# Interface edits in a nanobody against a bacterial anti-sigma factor antagonist

The target was a bacterial anti-sigma factor antagonist: MKCVRTDRENDLRLQIEGSLDALTARDIRPILDEVVSVKPKLVTVDLQALTSIDSSGVGALVSLFKRVKADGGQVVVVGAHEQPLAVLRVLKLDRILGL

The starting nanobody, numbered sequentially along its chain, was: AVQLQASGGGFVQPGGSLRLSCAASGFTLSDYSMGWFRQAPGKEREFVSAIDKNAIFLYYADSVKGRFTISRDNSKNTVYLQMNSLRAEDTATYYCARYRSKTTAGHRRAENYDVWGQGTQVTVSS

Co-folded model of the target and the binder:
Amino acid sequence: MKCVRTDRENDLRLQIEGSLDALTARDIRPILDEVVSVKPKLVTVDLQALTSIDSSGVGALVSLFKRVKADGGQVVVVGAHEQPLAVLRVLKLDRILGL
Amino acid sequence: AVQLQASGGGFVQPGGSLRLSCAASGFTLSDYSMGWFRQAPGKEREFVSAIDKNAIFLYYADSVKGRFTISRDNSKNTVYLQMNSLRAEDTATYYCARYRSKTTAGHRRAENYDVWGQGTQVTVSS
Repeated sequence: MKCVRTDRENDLRLQIEGSLDALTARDIRPILDEVVSVKPKLVTVDLQALTSIDSSGVGALVSLFKRVKADGGQVVVVGAHEQPLAVLRVLKLDRILGL
Repeated sequence: AVQLQASGGGFVQPGGSLRLSCAASGFTLSDYSMGWFRQAPGKEREFVSAIDKNAIFLYYADSVKGRFTISRDNSKNTVYLQMNSLRAEDTATYYCARYRSKTTAGHRRAENYDVWGQGTQVTVSS
């Protein structure tokens, strides 16, 4: 799992690669905490390179969404396909995360 | 003594490539996140890229994303910055720096780095 962060003027972009599961969700927590601390107006989570996600990974994304929204920001998810998209749709998170 | 030595700068035409190296001495690189910053004449030092100690988290300024790639080789105690598709606005002195071990956030902020290299000049000109 790799996570690439790019900061734009009013958009903070996170590209997550590989698998987001119980082990890697724990590893991504420090970067998500850093993102929340900036109080961004928009976070774009790019899942184009994500091959699999489980409930721990979904929990990490939902936590990011809730924390950013609590500070008045927005999170959108882009690029989800195959297994990650199917998981997010089954859990009815596609509307909340802007899929 | 704890030192960072940046190298690999030079003159290059627009569209060209350079690879910067940052050799660490006096400490174990694998224990630290590392960053690259740059400063053009008359401007403030700006963040370019950072990499965590495990090479899992990569950070890029928007102006360099897709053109620059940060990497590390802990066996050589060295961090690299591969710079492709160089532009005139990339002209600057490039500095590598060591992230403070006791902070958990702010990889993009220069104040969170405690050891700095002397810098290497990159000039992009036709």

All structures and outcomes described here came from computation, and none was measured in the laboratory.

## The CDR2 segment

The first trial changed binder leucine 58 to phenylalanine. The leucine lay against target Val4, while its backbone formed hydrogen bonds with Cys3 and Arg5 of the same target strand. The variant was about as good a predicted binder as the start and was not carried forward. Phe58 kept these contacts and also reached target Lys2, suggesting that there was room for a ring beside the strand.

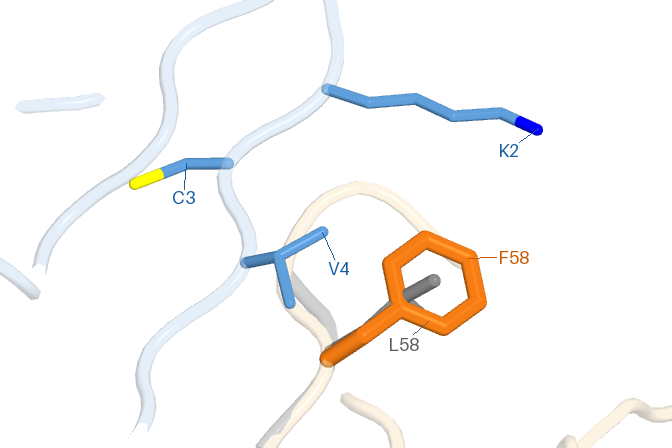
Leucine 58 to phenylalanine is shown with the old side chain in gray, the new one in orange, and target Lys2, Cys3 and Val4 in blue. Dashes in these pictures mark polar contacts in a single prediction; the discussion ignores those that don't recur across predictions.

The next edit, leucine 58 to threonine, replaced the same neighbour of target Val4. It was predicted to destabilize the complex greatly. The variant could not be placed reliably on the target, but a short, polar side chain branched at its β-carbon may have covered Val4 poorly.

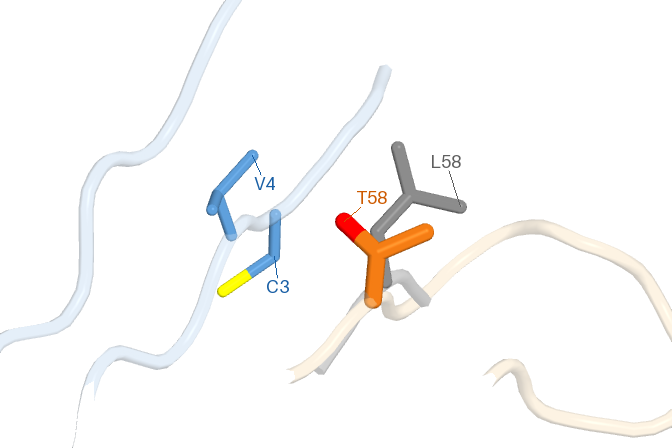
Leucine 58 to threonine is shown with target Cys3 and Val4.

Isoleucine 56 to tyrosine altered a binder residue that touched target Met1 and shared a backbone hydrogen bond with Cys3. The result was a poorer predicted binder than the start. Its binding geometry was uncertain, so crowding by the larger ring is only a possible cause.

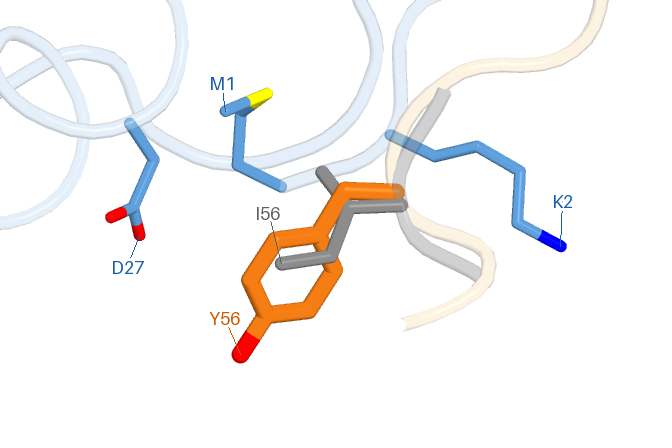
Isoleucine 56 to tyrosine is shown with target Met1, Lys2 and Asp27.

Binder phenylalanine 57 was then changed to arginine. Its ring had rested between the target's strand, at Cys3, and its helix, at Asp27, Ile28 and Ile31. This edit was predicted to destabilize the complex. No dependable model emerged, although a charge would plausibly be costly to bury in this largely nonpolar patch, even near Asp27.

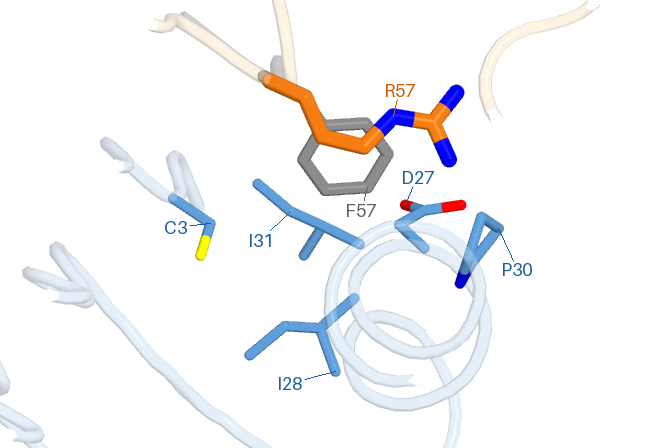
Phenylalanine 57 to arginine is shown with target Cys3, Asp27, Ile28, Pro30 and Ile31.

## CDR3 and its CDR2 neighbours

Glycine 106 to asparagine added a side chain at a CDR3 position that only grazed target Glu34. The variant was a far better predicted binder and became the best design so far. Asn106 itself made just marginal contact with target Arg5, Glu34 and Val38, but binder Phe57 now reached target Pro30, and binder His107 settled against Glu34. The benefit was probably indirect: replacing a flexible glycine may have favored a loop shape that positioned other residues well.

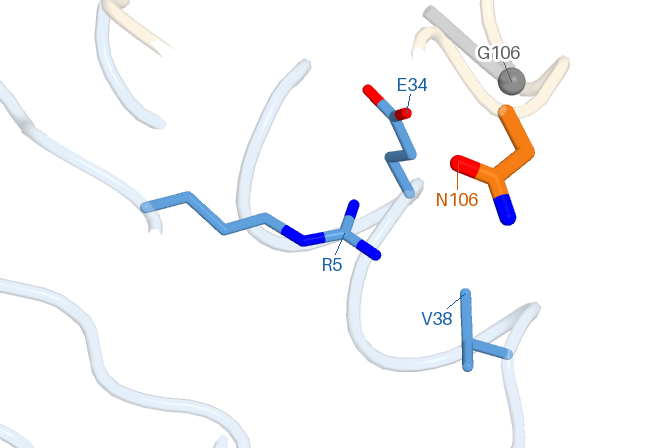
Glycine 106 to asparagine is shown with target Arg5, Glu34 and Val38.

On this background, leucine 58 to valine was combined with histidine 107 to arginine. The leucine had covered target Val4, and the histidine had lain against target Glu34, making hydrogen bonds to it through both backbone and side chain. Together the edits were predicted to destabilize the complex severely. No reliable structure was obtained, and this trial alone could not divide the loss between them.

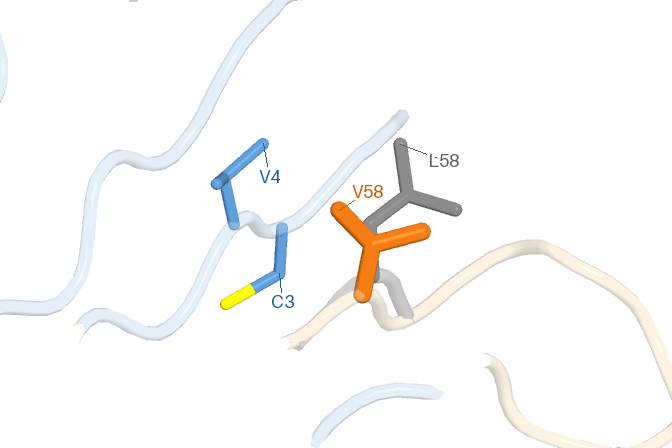
Leucine 58 to valine is shown with target Cys3 and Val4.

Asparagine 106 to isoleucine put a nonpolar group at the position skirting target Arg5, Glu34 and Val38. This gave a poorer predicted binder than the best design so far. Ile106 only brushed Glu34, and binder Phe57 lost target Pro30. Binder Tyr59 gave up its contact with target Ile31 and its hydrogen bond to Glu34, bonding instead to Arg5 and Asp7. Position 106 thus seemed to influence how CDR2 sat against the helix.

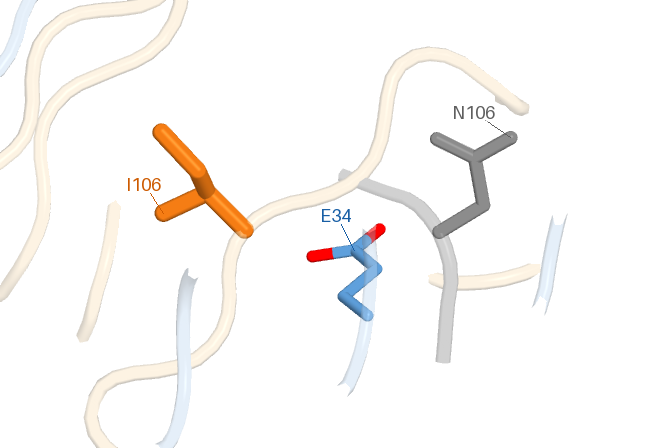
Asparagine 106 to isoleucine is shown with target Glu34, with the old binder laid onto the new pose.

## CDR2 along the target's N-terminal strand

Alanine 55 to glycine was paired with phenylalanine 57 to aspartate. The alanine had scarcely met target Lys2, whereas the ring had spanned target Cys3, Asp27, Ile28, Pro30 and Ile31. A much poorer predicted binder resulted, with no trustworthy placement on the target. Aspartate would bring a negative charge to a nonpolar patch beside Asp27, though added flexibility from the glycine may also have contributed.

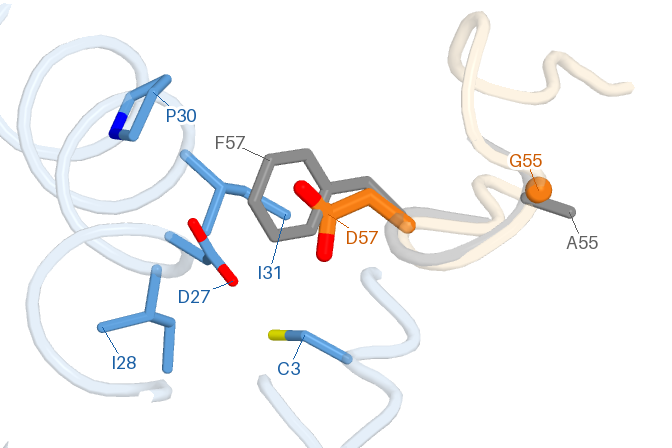
Phenylalanine 57 to aspartate and alanine 55 to glycine are shown with target Cys3, Asp27, Ile28, Pro30 and Ile31, with the variant laid onto the earlier design's pose.

The next trial made two edits, isoleucine 56 to glutamate and leucine 58 to glutamate, at the residues touching target Met1 and Val4, respectively. The pair was predicted to destabilize the complex greatly. The backbone hydrogen bonds survived, and Glu58 kept Val4 while forming a salt bridge with target Lys2. However, Glu56 lost Met1 and approached the like charge of target Asp27. Binder Phe57 gained target Met1 but lost Pro30, and binder Tyr59 no longer lay against target Ile31 and Glu34. Repulsion and looser helix contact probably outweighed the salt bridge.

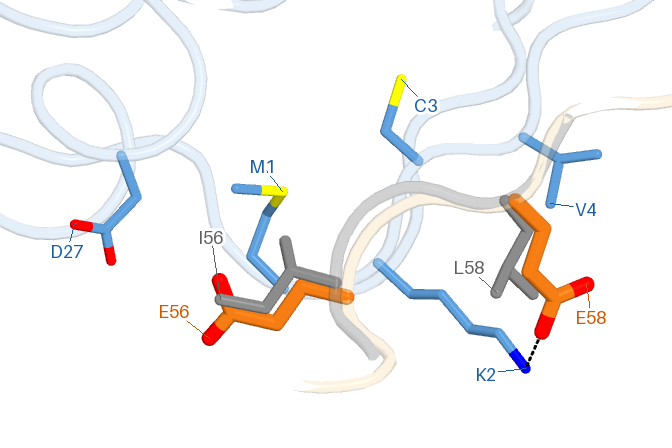
Leucine 58 to glutamate and isoleucine 56 to glutamate are shown with target Met1, Lys2, Cys3, Val4 and Asp27.

Isoleucine 56 to valine was then combined with leucine 58 to glutamate, again replacing the partners of target Met1 and Val4. This variant was a poorer predicted binder than the best design so far. Val56 retained Met1 and Glu58 again paired with target Lys2, while binder Phe57 lost target Asp27. The milder loss suggested that glutamate at position 56 had accounted for part of the preceding result.

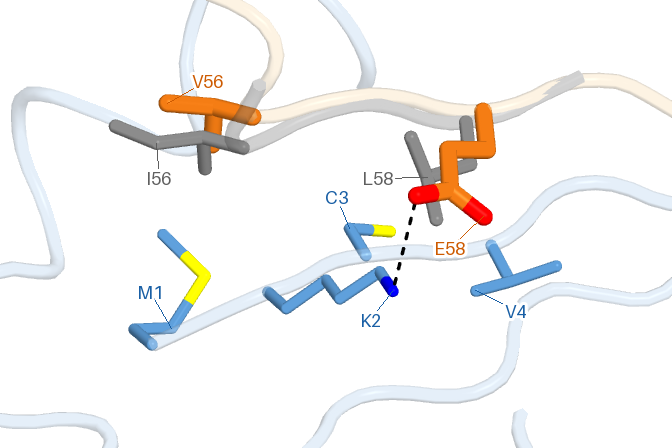
Leucine 58 to glutamate and isoleucine 56 to valine are shown with target Met1, Lys2, Cys3 and Val4.

Leucine 58 to valine, beside target Val4, was next tried alone. It was predicted to destabilize the complex strongly. Val58 kept the backbone hydrogen bonds but lost Val4, and binder Phe57 and Tyr59 ceased to rest against target Pro30 and Glu34, respectively. Although valine and threonine generally suit strands, both were apparently too short here. This edit could also have been enough to explain the earlier loss when it accompanied Arg107.

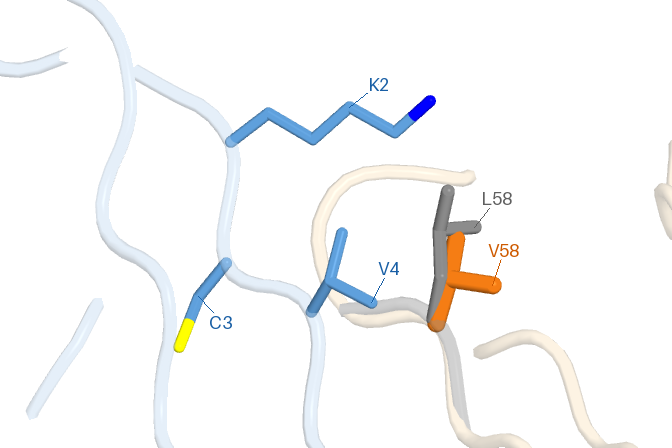
Leucine 58 to valine is shown with target Lys2, Cys3 and Val4.

## Contacts with the target's helical face

Histidine 107 to lysine replaced the CDR3 residue that lay against target Glu34 and hydrogen-bonded to it. The lysine variant was a poorer predicted binder. A salt bridge to Glu34 took the place of those interactions, and binder Tyr59 also lost its packing against that glutamate. Charge attraction through a flexible side chain seemed not to compensate for the histidine's close fit.

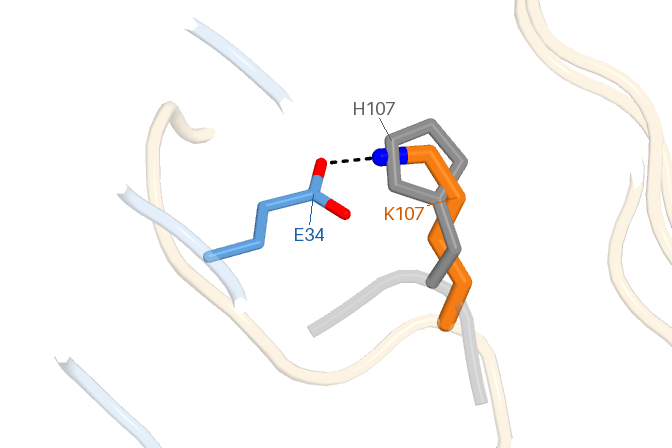
Histidine 107 to lysine is shown with target Glu34.

The same partner of target Glu34 was edited again, histidine 107 to isoleucine. The substitution was predicted to destabilize the complex severely. The new contacts could not be established, but an isoleucine side chain offers a carboxylate neither a hydrogen bond nor an opposite charge, which may explain why it fared worse than lysine.

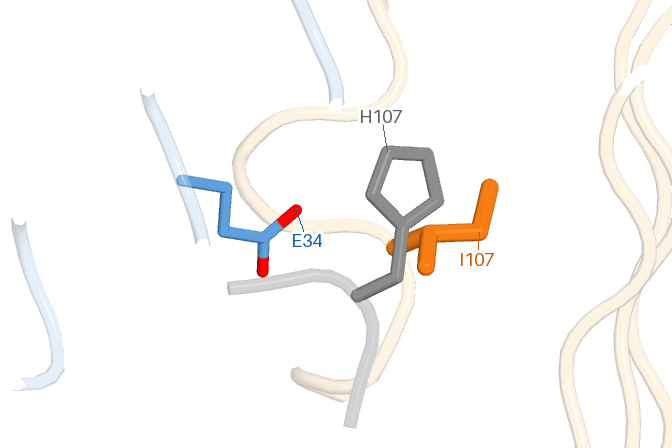
Histidine 107 to isoleucine is shown with target Glu34.

Phenylalanine 57 to isoleucine exchanged the ring contacting target Cys3, Asp27, Ile28, Pro30 and Ile31 for a smaller nonpolar group. The predicted stability of the complex was essentially unchanged, and Phe57 was retained. Ile57 kept only Ile31. Set beside the arginine and aspartate variants, this suggested that nonpolar character mattered more here than aromaticity or breadth of contact.

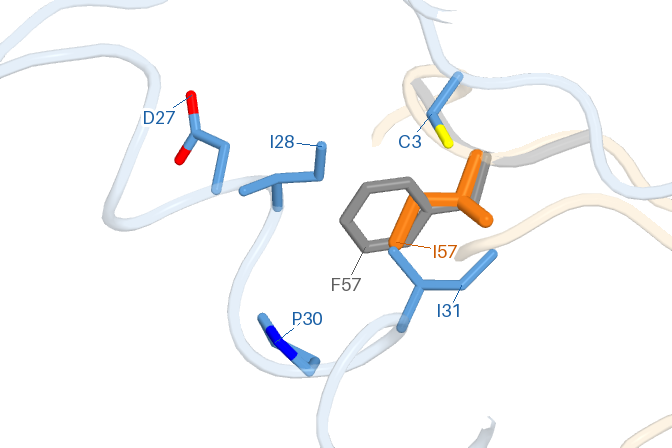
Phenylalanine 57 to isoleucine is shown with target Cys3, Asp27, Ile28, Pro30 and Ile31.

Threonine 104 to tyrosine enlarged a CDR3 residue on the fringe of target Asp33, Glu34 and Ser37. The variant was neither a better nor a poorer predicted binder and was set aside. Tyr104 lay against target Pro30 and Glu34, but this extra contact at the rim apparently added little.

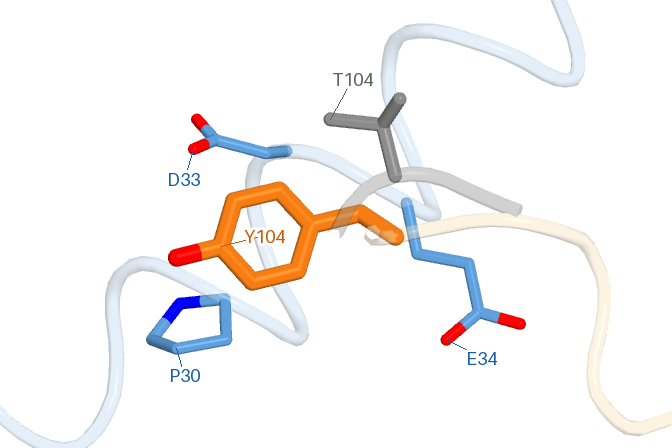
Threonine 104 to tyrosine is shown with target Pro30, Asp33 and Glu34.

Alanine 105 to histidine was tested with asparagine 106 to valine. Both original residues had lightly touched target Glu34, and the asparagine also Arg5 and Val38. Predicted binding stayed about level, and neither edit was kept. The new side chains remained peripheral. Binder Phe57 exchanged target Asp27, Ile28 and Pro30 for Arg5, while binder Tyr59 gained hydrogen bonds to target Arg5 and Asp7. Gains on the strand may have balanced losses on the helix, though the two edits' roles could not be separated.

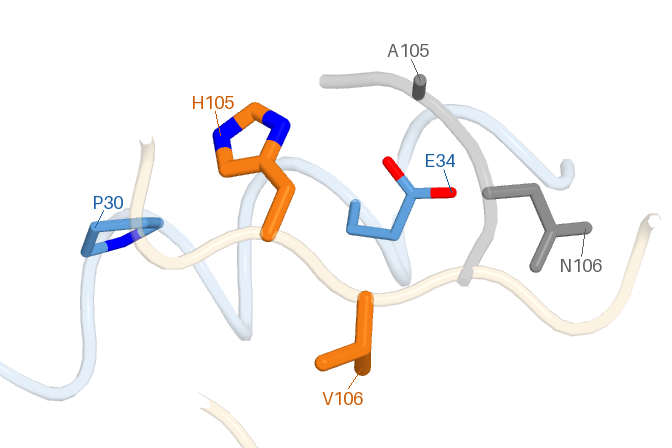
Asparagine 106 to valine and alanine 105 to histidine are shown with target Pro30 and Glu34, with the old binder laid onto the new pose.

## Both loops across strand and helix

Leucine 58 to phenylalanine was combined with threonine 104 to asparagine. The leucine had covered target Val4, and the threonine had grazed target Asp33, Glu34 and Ser37. The pair was predicted to stabilize the complex, and both edits entered the best design so far. Phe58 added target Lys2 while keeping Val4 and the backbone pairing, whereas Asn104 made no persistent contact. Phe58 alone had been neutral in the starting design, which lacked Asn106, so neither edit could be credited, and the contacts did not fully explain the gain.

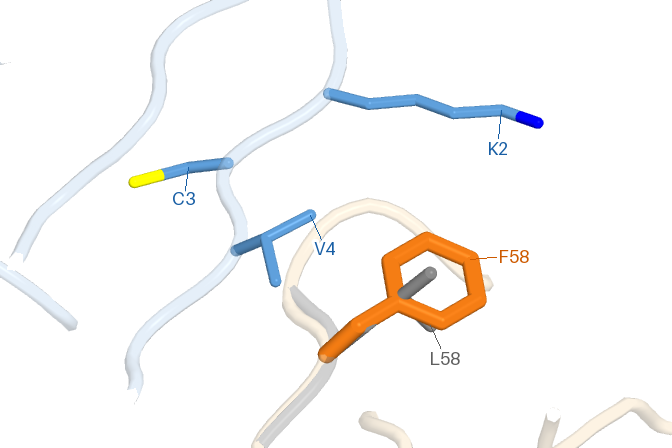
Leucine 58 to phenylalanine is shown with target Lys2, Cys3 and Val4.

In that design, phenylalanine 57 to leucine replaced the ring that still touched target Cys3, Asp27, Ile28, Pro30 and Ile31. This produced a better predicted binder, which was carried forward. Leu57 kept the nonpolar helix residues Ile28, Pro30 and Ile31. Binder Ile56 gained target Asp27, although binder Tyr59 lost its hydrogen bond to target Glu34. Leucine may have fitted the helical patch more comfortably than the rigid ring.

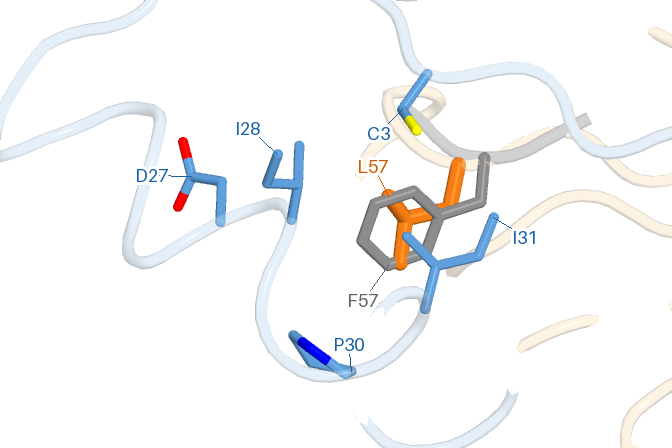
Phenylalanine 57 to leucine is shown with target Cys3, Asp27, Ile28, Pro30 and Ile31.

Isoleucine 56 to valine was then paired with asparagine 106 to glycine. The isoleucine had rested against target Met1 and Asp27, and the asparagine had just reached target Glu34. The variant was a far poorer predicted binder and was not kept. Val56 lost both side-chain contacts, retaining only its backbone bond to target Cys3, while binder Tyr59 gained packing and a hydrogen bond with Glu34. Renewed flexibility at position 106 would agree with the earlier comparison of glycine and asparagine, but the shorter valine may have shared responsibility.

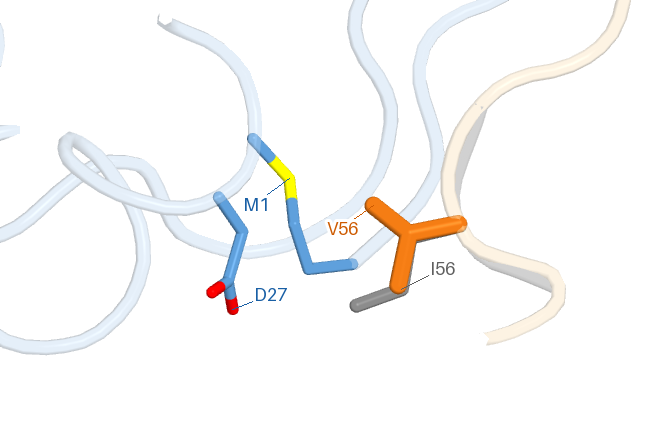
Isoleucine 56 to valine is shown with target Met1 and Asp27.

## The interface as a whole

The best design overall carried phenylalanine 57 to leucine, leucine 58 to phenylalanine, threonine 104 to asparagine and glycine 106 to asparagine. It was a far better predicted binder than the start, and its interface was modelled with confidence.

Its sequence was: AVQLQASGGGFVQPGGSLRLSCAASGFTLSDYSMGWFRQAPGKEREFVSAIDKNAILFYYADSVKGRFTISRDNSKNTVYLQMNSLRAEDTATYYCARYRSKTNANHRRAENYDVWGQGTQVTVSS

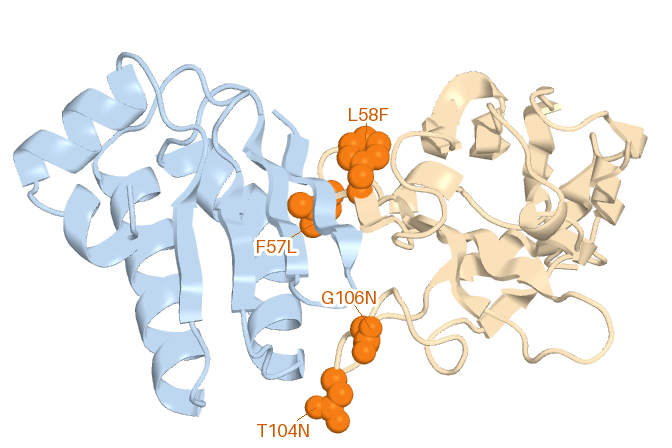
The whole final complex is shown with the target in pale blue, the binder in pale orange, and the side chains that differ from the start as orange spheres.

The predictions favored a binder that paired its backbone with target Cys3 and Arg5 through positions 56, 58 and 60, and covered the adjoining surface with nonpolar side chains. They preferred isoleucine at 56 beside target Met1, leucine at 57 against target Ile28, Pro30 and Ile31, and phenylalanine or leucine at 58 over target Val4. In CDR3 they favored histidine at 107 for its hydrogen bonds and close fit to target Glu34, with asparagine at 106 apparently in a supporting role. Binder Tyr59 spanned target Arg5 and Ile31, and binder Arg108 formed a salt bridge with target Asp7, although neither was varied.

The predictions disfavored tyrosine or a negative charge at 56, charged residues at 57, short β-branched residues at 58, glycine or isoleucine at 106, and lysine or isoleucine at 107. New salt bridges did not improve predicted binding when close packing was lost alongside them.